Fitting a helical minibinder to RsfS

A protein surface that mixes greasy side chains with charged ones poses an awkward problem. A binder must cover the hydrocarbon, yet any polar group it hides from water needs a new partner. RsfS, the bacterial ribosomal silencing factor, offered such a site, with aromatic and aliphatic residues on its strands, helices and loops lying close to several carboxylates.

The target sequence: MDSQRIAGLSAGAGLEKKALDLEILDLSAITVFADYFVIMSGTSTRQVKAIAEEIEETLSRHKVEPDHIEGEAEGRWILMDYGNTLVHVFLEETRTYYNLERLWGDAPRLTPEDFRADASTEA

The starting binder, 64 residues long: NEEKKKKIEKLFEKYKKKIDKWLKDIEEKRKKNGGDPNLYDPEQAKTIEYLIERFIERYEEALQ

Backbone model:
């Protein structure tokens, strides 16, 4: 499954679990590190873990498994490595503390709606 | 191929500088707060290490 579709499915799954401040960074034209970062927040460690579980379940239904998940035990910053899409689920205060988006300030930002046309061609 | 390698090397140096600055800013926050548990977390240090190693690996692969 291509990285753009993984990013869209991850974003949708996060929103089903009420993720906040969803940002999708298009890195594909500015770096080889990844094609997309999907960044979102939860208001508690329980919500952060629930968001990550929903993302993993959703992608597993499409037969996509992560290469690695880091930070799952505490739920303050969960990184889910899907190859060319990296998903970051943060506790709100942890996101502010690290300010990961600043590294990629020049990256275009996408919304979940930008992925609807690409992800929903079946019906 | 030679133009592709030059672009990749320039991008690596650009973001290496950005990553170095980002890491310095995090370290300054840790020092400023004297090890506040909400601002110091060894598990998040592992997350940062993973991310940085992942970035380095991707650049090495792109140069092959």
């Amino acid at each position: 499954m291509d990285s753009q579709r993984i990013a869209g499915l991850s974003a949708g799954a996060g929103l089903e679990k009420k993720a906040l401040d969803l940002e999708i960074l298009d890195l594909s034209a500015i770096t080889v590190f990844a094609d997309y970062f999907v960044i979102m927040s939860g208001t508690s460690t329980r919500q952060v873990k629930a968001i990550a579980e929903e993302i993993e379940e959703t992608l597993s239904r499409h037969k996509v498994e992560p290469d690695h998940i880091e930070g799952e035990a505490e739920g303050r910053w969960i990184l889910m490595d899907y190859g060319n899409t990296l998903v970051h689920v943060f506790l709100e205060e942890t996101r502010t503390y690290y300010n990961l988006e600043r590294l990629w300030g020049d990256a275009p930002r996408l919304t979940p709606e930008d992925f609807r046309a690409d992800a929903s061609t079946e019906a | 191929n030679e133009e592709k390698k030059k672009k990749i090397e320039k991008l690596f140096e650009k973001y290496k500088k950005k990553i170095d600055k980002w890491l310095k800013d995090i370290e300054e926050k840790r020092k400023k707060n004297g090890g506040d548990p909400n601002l110091y977390d060894p598990e998040q240090a592992k997350t940062i290490e993973y991310l940085i190693e992942r970035f380095i690996e991707r650049y090495e692969e792109a140069l092959q």

Every structure and every effect on binding described here was computed, and none was measured.

In the starting model, the binder's first helix lay along target Y97, Y98, L103 and W104. Its second crossed the target strands bearing H68, W77, L79 and D81 and reached the loop around target F33. Each candidate was compared with the baseline, the best design up to that point, which at first was the starting binder.

Y50S, in the binder's second helix, was evaluated for its effect on binding, and the prediction was unfavorable. The tyrosine had rested against target H68, L79 and D81 and hydrogen bonded to D81. Serine found a hydrogen bond to target E70 but gave up all of those contacts, probably a poor trade for so broad a ring.

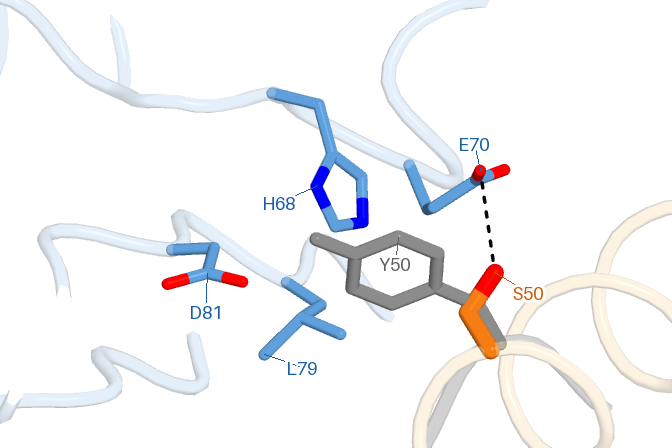
Y50S near target H68, E70, L79 and D81, with the old side chain in gray, the new one in orange and target residues in blue. Here and below, any dashes link polar atoms that lie close in one sampled model; only those that persist from model to model count as bonds in the text.

Should I19H, R54I and R58Q be made together, the prediction went, recognition of the target would deteriorate. In the first helix, H19 kept the isoleucine's contact with target L103. In the second, I54 traded a salt bridge to target D81 and a hydrogen bond to the G83 backbone for packing on target F33 and L86. Q58 still touched F33 but lost the arginine's hydrogen bonds to target N84 and the nearby backbone. The lost polar contacts may have mattered, though no single substitution could be blamed.

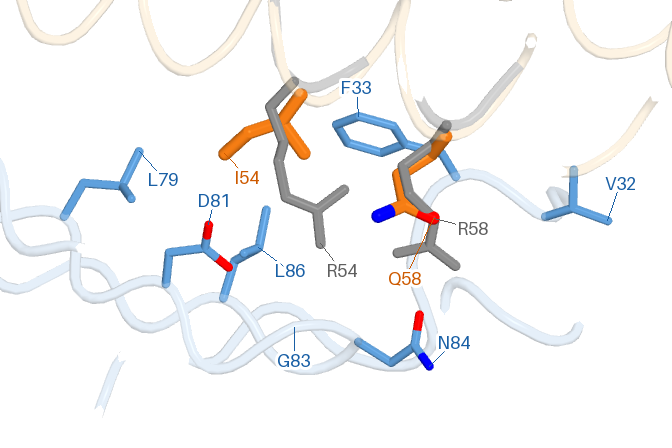
R54I and R58Q with target V32, F33, D81, G83, N84 and L86.

Once D25S, L51Y and R54G were in the sequence, predicted affinity was far lower. The complex could not be modelled reliably, leaving no new contacts to inspect. Binder D25 and R54 had formed salt bridges with target R102 and D81, while binder L51 had nestled against target L79 and H88. Tyrosine might have crowded that spot, and glycine tends to destabilize helices, but these were only possibilities.

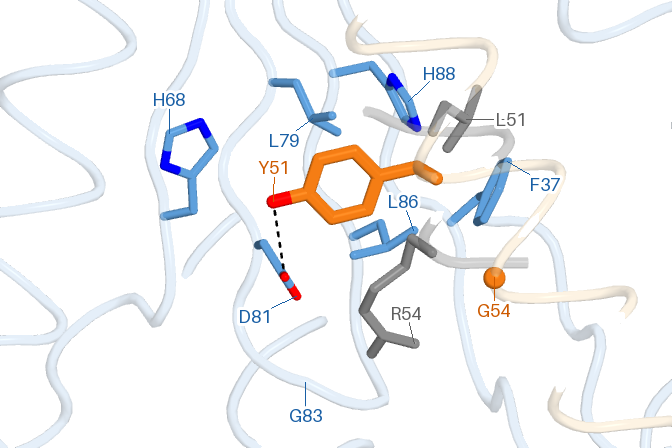
L51Y and R54G with target L79, D81, G83 and H88.

The binder bearing K46R was predicted to stick about as well as the baseline. This second-helix lysine had only grazed target E70, whereas arginine formed a salt bridge with it. Ion pairs near water often repay little more than the cost of desolvating them, which may explain the result. The starting design remained the baseline.

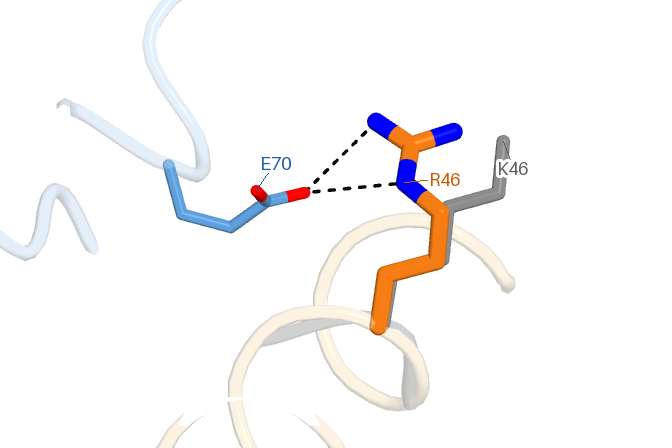
K46R beside target E70.

With the T47I variant, the modelled binder held the target about as before. Threonine and isoleucine both packed against target E70, W77 and L79 from the second helix. The greasier side chain thus reached no new partner, and the substitution was not kept.

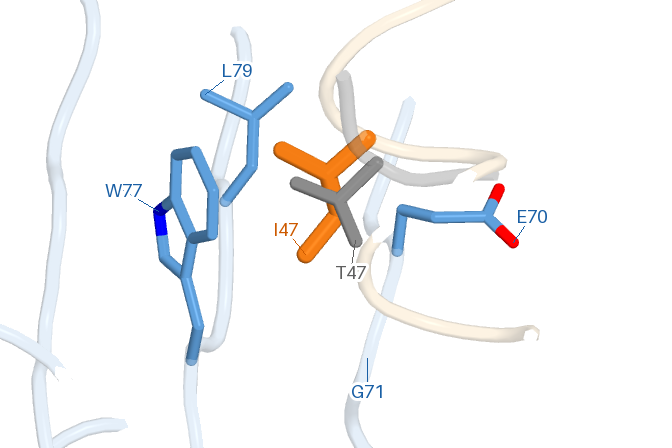
T47I among target E70, G71, W77 and L79.

As a result of W22V, I26M and T47K, predicted affinity decreased sharply, and no trustworthy complex emerged. In the first helix, W22 had spanned target W77, L100 and L103 and hydrogen bonded to the Y98 backbone, while I26 had leaned on target Y98. Valine could hardly fill the space of a tryptophan, and lysine at binder position 47 would bring charge toward target W77 and L79. Either was a plausible cause, but the effects could not be separated.

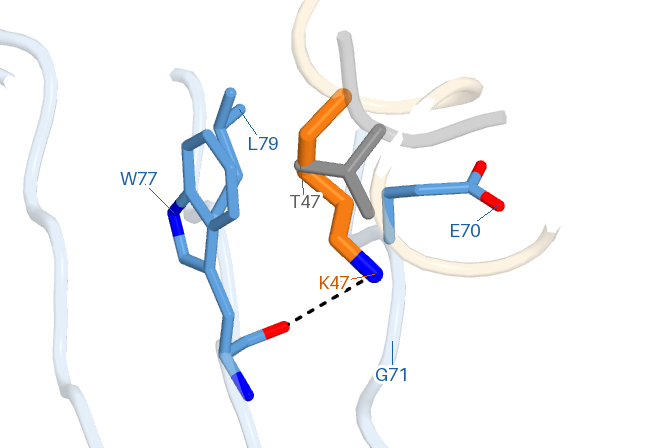
T47K with target E70, G71, W77 and L79.

Y50M was assessed next, and the computed call was unfavorable. Methionine preserved the packing against target H68, L79 and D81 but could not replace the hydrogen bond to D81. Together with the serine result, this suggested that the site suited tyrosine's combination of a flat ring and a hydroxyl group.

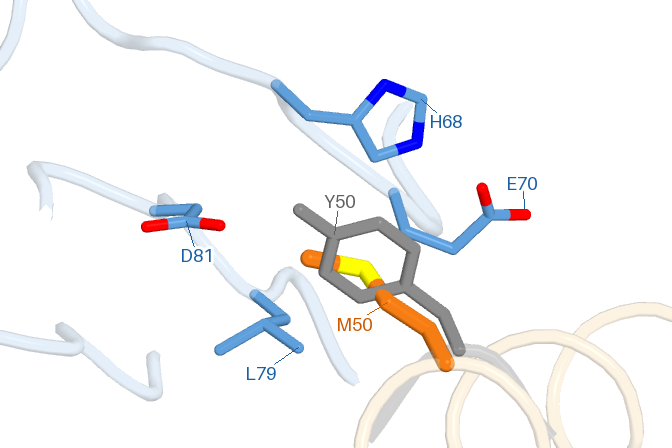
Y50M near target H68, E70, L79 and D81.

If Q44N were made, recognition was expected to continue essentially unaltered. Early in the second helix, glutamine had both packed on and hydrogen bonded to target Y98. The shorter asparagine lost that bond but touched target W77 as well as Y98, so the bond appeared dispensable. Q44 stayed.

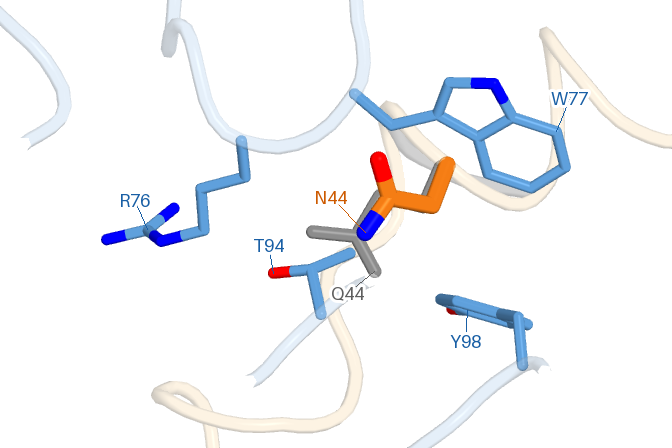
Q44N with target R76, W77, T94 and Y98.

With K18R in the first helix, computed affinity was about unchanged. Lysine had scarcely reached target L103 and D106, and arginine made a salt bridge to D106. Meanwhile the bridge between binder D25 and target R102 disappeared, perhaps cancelling any gain. The baseline again stood.

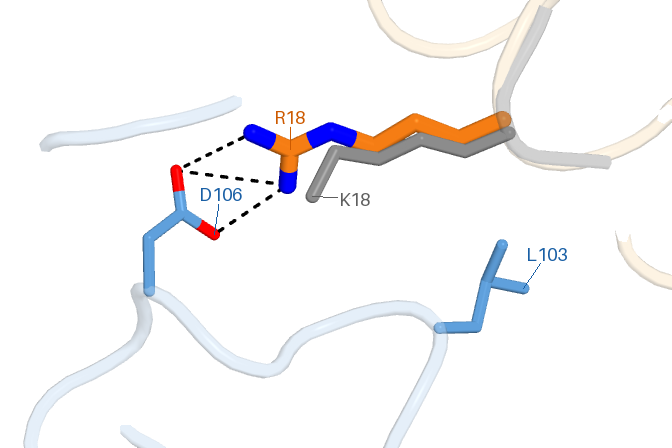
K18R beside target L103 and D106.

The binder carrying L11Q was predicted to stick better than the baseline. This first-helix leucine had only brushed target I30 and T31, and glutamine was similarly remote from them and from V32. Elsewhere, binder L51 gained contact with target W77, while binder T47 lost contact with target E70, among other shifts. A polar residue may have suited this fringe position, but the contacts did not explain the gain. L11Q entered the baseline.

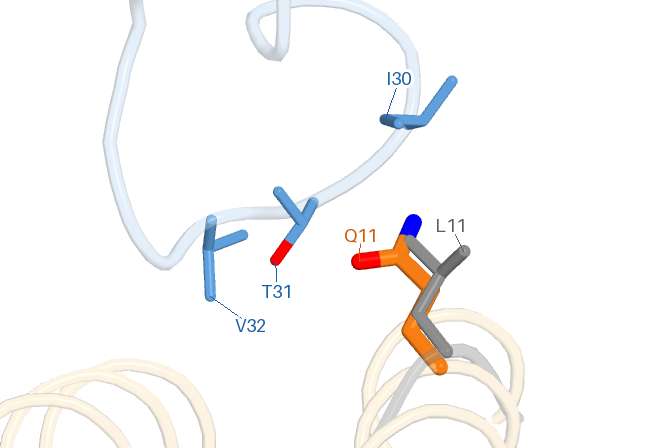
L11Q near target I30, T31 and V32.

Once T47I was applied to this new baseline, the modelled binder held the target more tightly. Here threonine had touched only target W77 and L79, and isoleucine restored packing on E70, although binder W22 slipped off target W77. The larger side chain may have filled room that was absent when the same substitution proved neutral. T47I was carried forward.

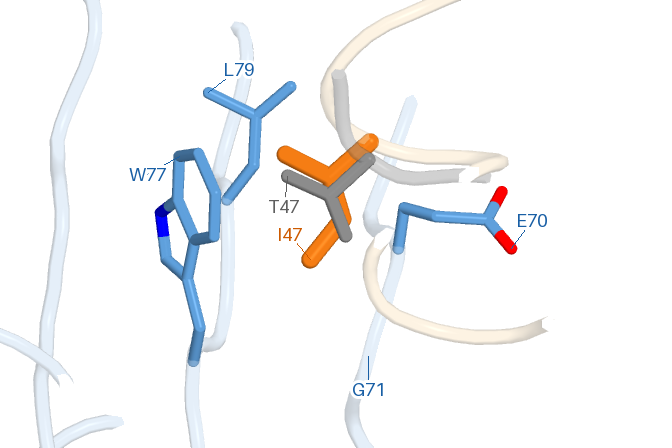
T47I with target E70, G71, W77 and L79.

After R58K, late in the second helix, predicted affinity held roughly steady. Lysine kept the packing on target F33 but lost the hydrogen bonds to target N84 and the F33 and G83 backbones. Those bonds apparently contributed little in this setting. The baseline retained arginine.

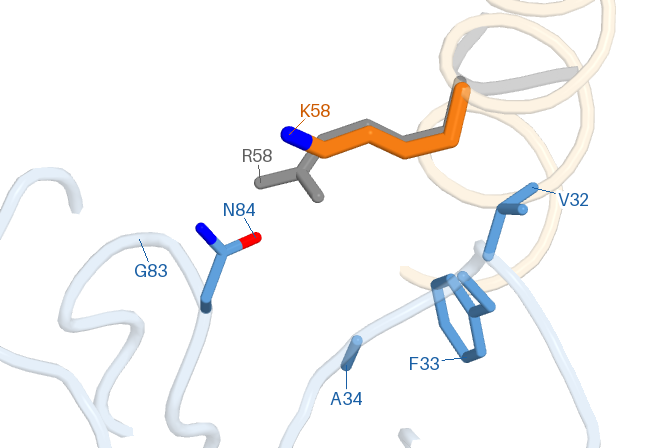
R58K with target V32, F33, G83 and N84.

Q44H was evaluated, and the predicted effect on binding was neutral. Histidine reproduced glutamine's packing on target W77 and Y98 and its hydrogen bond to Y98, and also touched target R76. Like asparagine, it seemed a workable alternative with no advantage, and it was not kept.

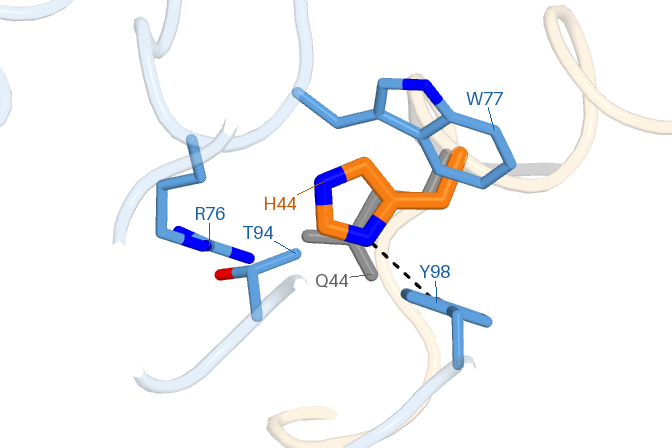
Q44H with target R76, W77, T94 and Y98.

Should K46R, R54A and Y59T be combined in the second helix, recognition was predicted to improve. R46 added a salt bridge to the lysine's packing on target E70. A54 still touched target F33 but surrendered the arginine's bonds to target D81 and G83. T59 barely reached target V32, where tyrosine had packed and made hydrogen bonds to that backbone and to target T31. Elsewhere, binder I8 met target V32, binder Q11 bonded to the target A29 backbone, and binder W22 regained target W77. Smaller side chains may have let the helices settle closer, but none of the three earned individual credit, and K46R alone had earlier been neutral. All three joined the baseline.

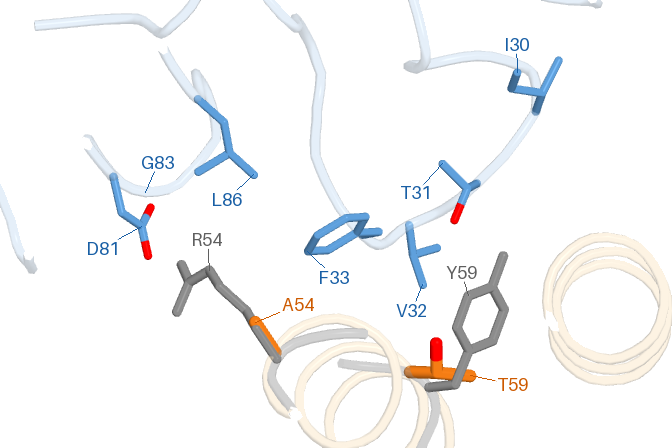
R54A and Y59T with target T31, V32, F33, D81 and G83.

Once Y15R was in the first helix, expected affinity was much the same. Tyrosine had packed on target I30 and W104 and hydrogen bonded to D106. Arginine kept W104, formed a salt bridge with D106 and bonded to the target L103 backbone, but left I30. Polar gains seemingly offset lost packing, and Y15 stayed.

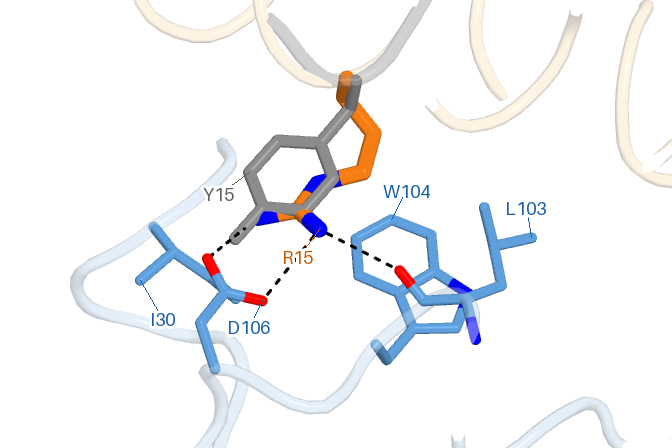
Y15R with target I30, L103, W104 and D106.

The updated binder bearing Q44H was predicted to stick about as well as the baseline. Histidine again matched glutamine's contacts with target W77 and Y98, hydrogen bond included. Binder D41 gained a salt bridge to target R76 while binder W22 lost its packing on target Y98, and the substitution was left out.

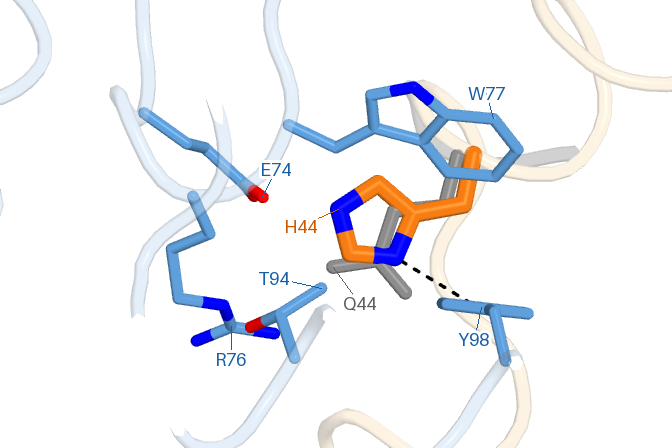
Q44H with target E74, R76, W77 and Y98.

The best design overall carried L11Q, K46R, T47I, R54A and Y59T. It was predicted to bind far better than the starting design, with a confidently modelled interface.

Its sequence: NEEKKKKIEKQFEKYKKKIDKWLKDIEEKRKKNGGDPNLYDPEQARIIEYLIEAFIERTEEALQ

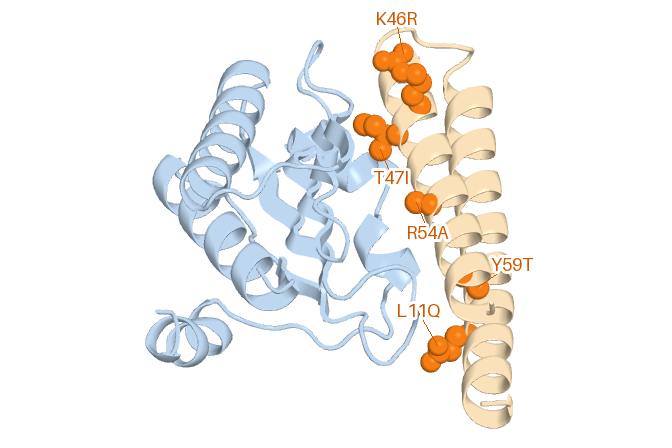
The final complex, with the target in pale blue, the binder in pale orange and side chains that differ from the start as orange spheres.

For this target, the predictions favored a hydrophobic center with a tolerant polar rim. Binder W22, I26, I47, I48 and L51 covered the patch around target W77, L79, Y98 and L103, while binder F55 met target F33 and W104. Of these, only position 47 was varied alone, and isoleucine helped there after L11Q. Binder position 50 favored tyrosine, packed on target H68 and L79 and hydrogen bonded to D81. Around the rim, the predictions preferred glutamine to leucine at binder position 11, accepted alternatives at 15, 18, 44 and 58, and favored R46, A54 and T59 as a group. Added salt bridges brought no clear benefit alone. The changes to avoid were serine or methionine at 50 and the combinations that shrank W22 while charging 47, enlarged L51 while placing glycine at 54, or replaced both R54 and R58 alongside I19H.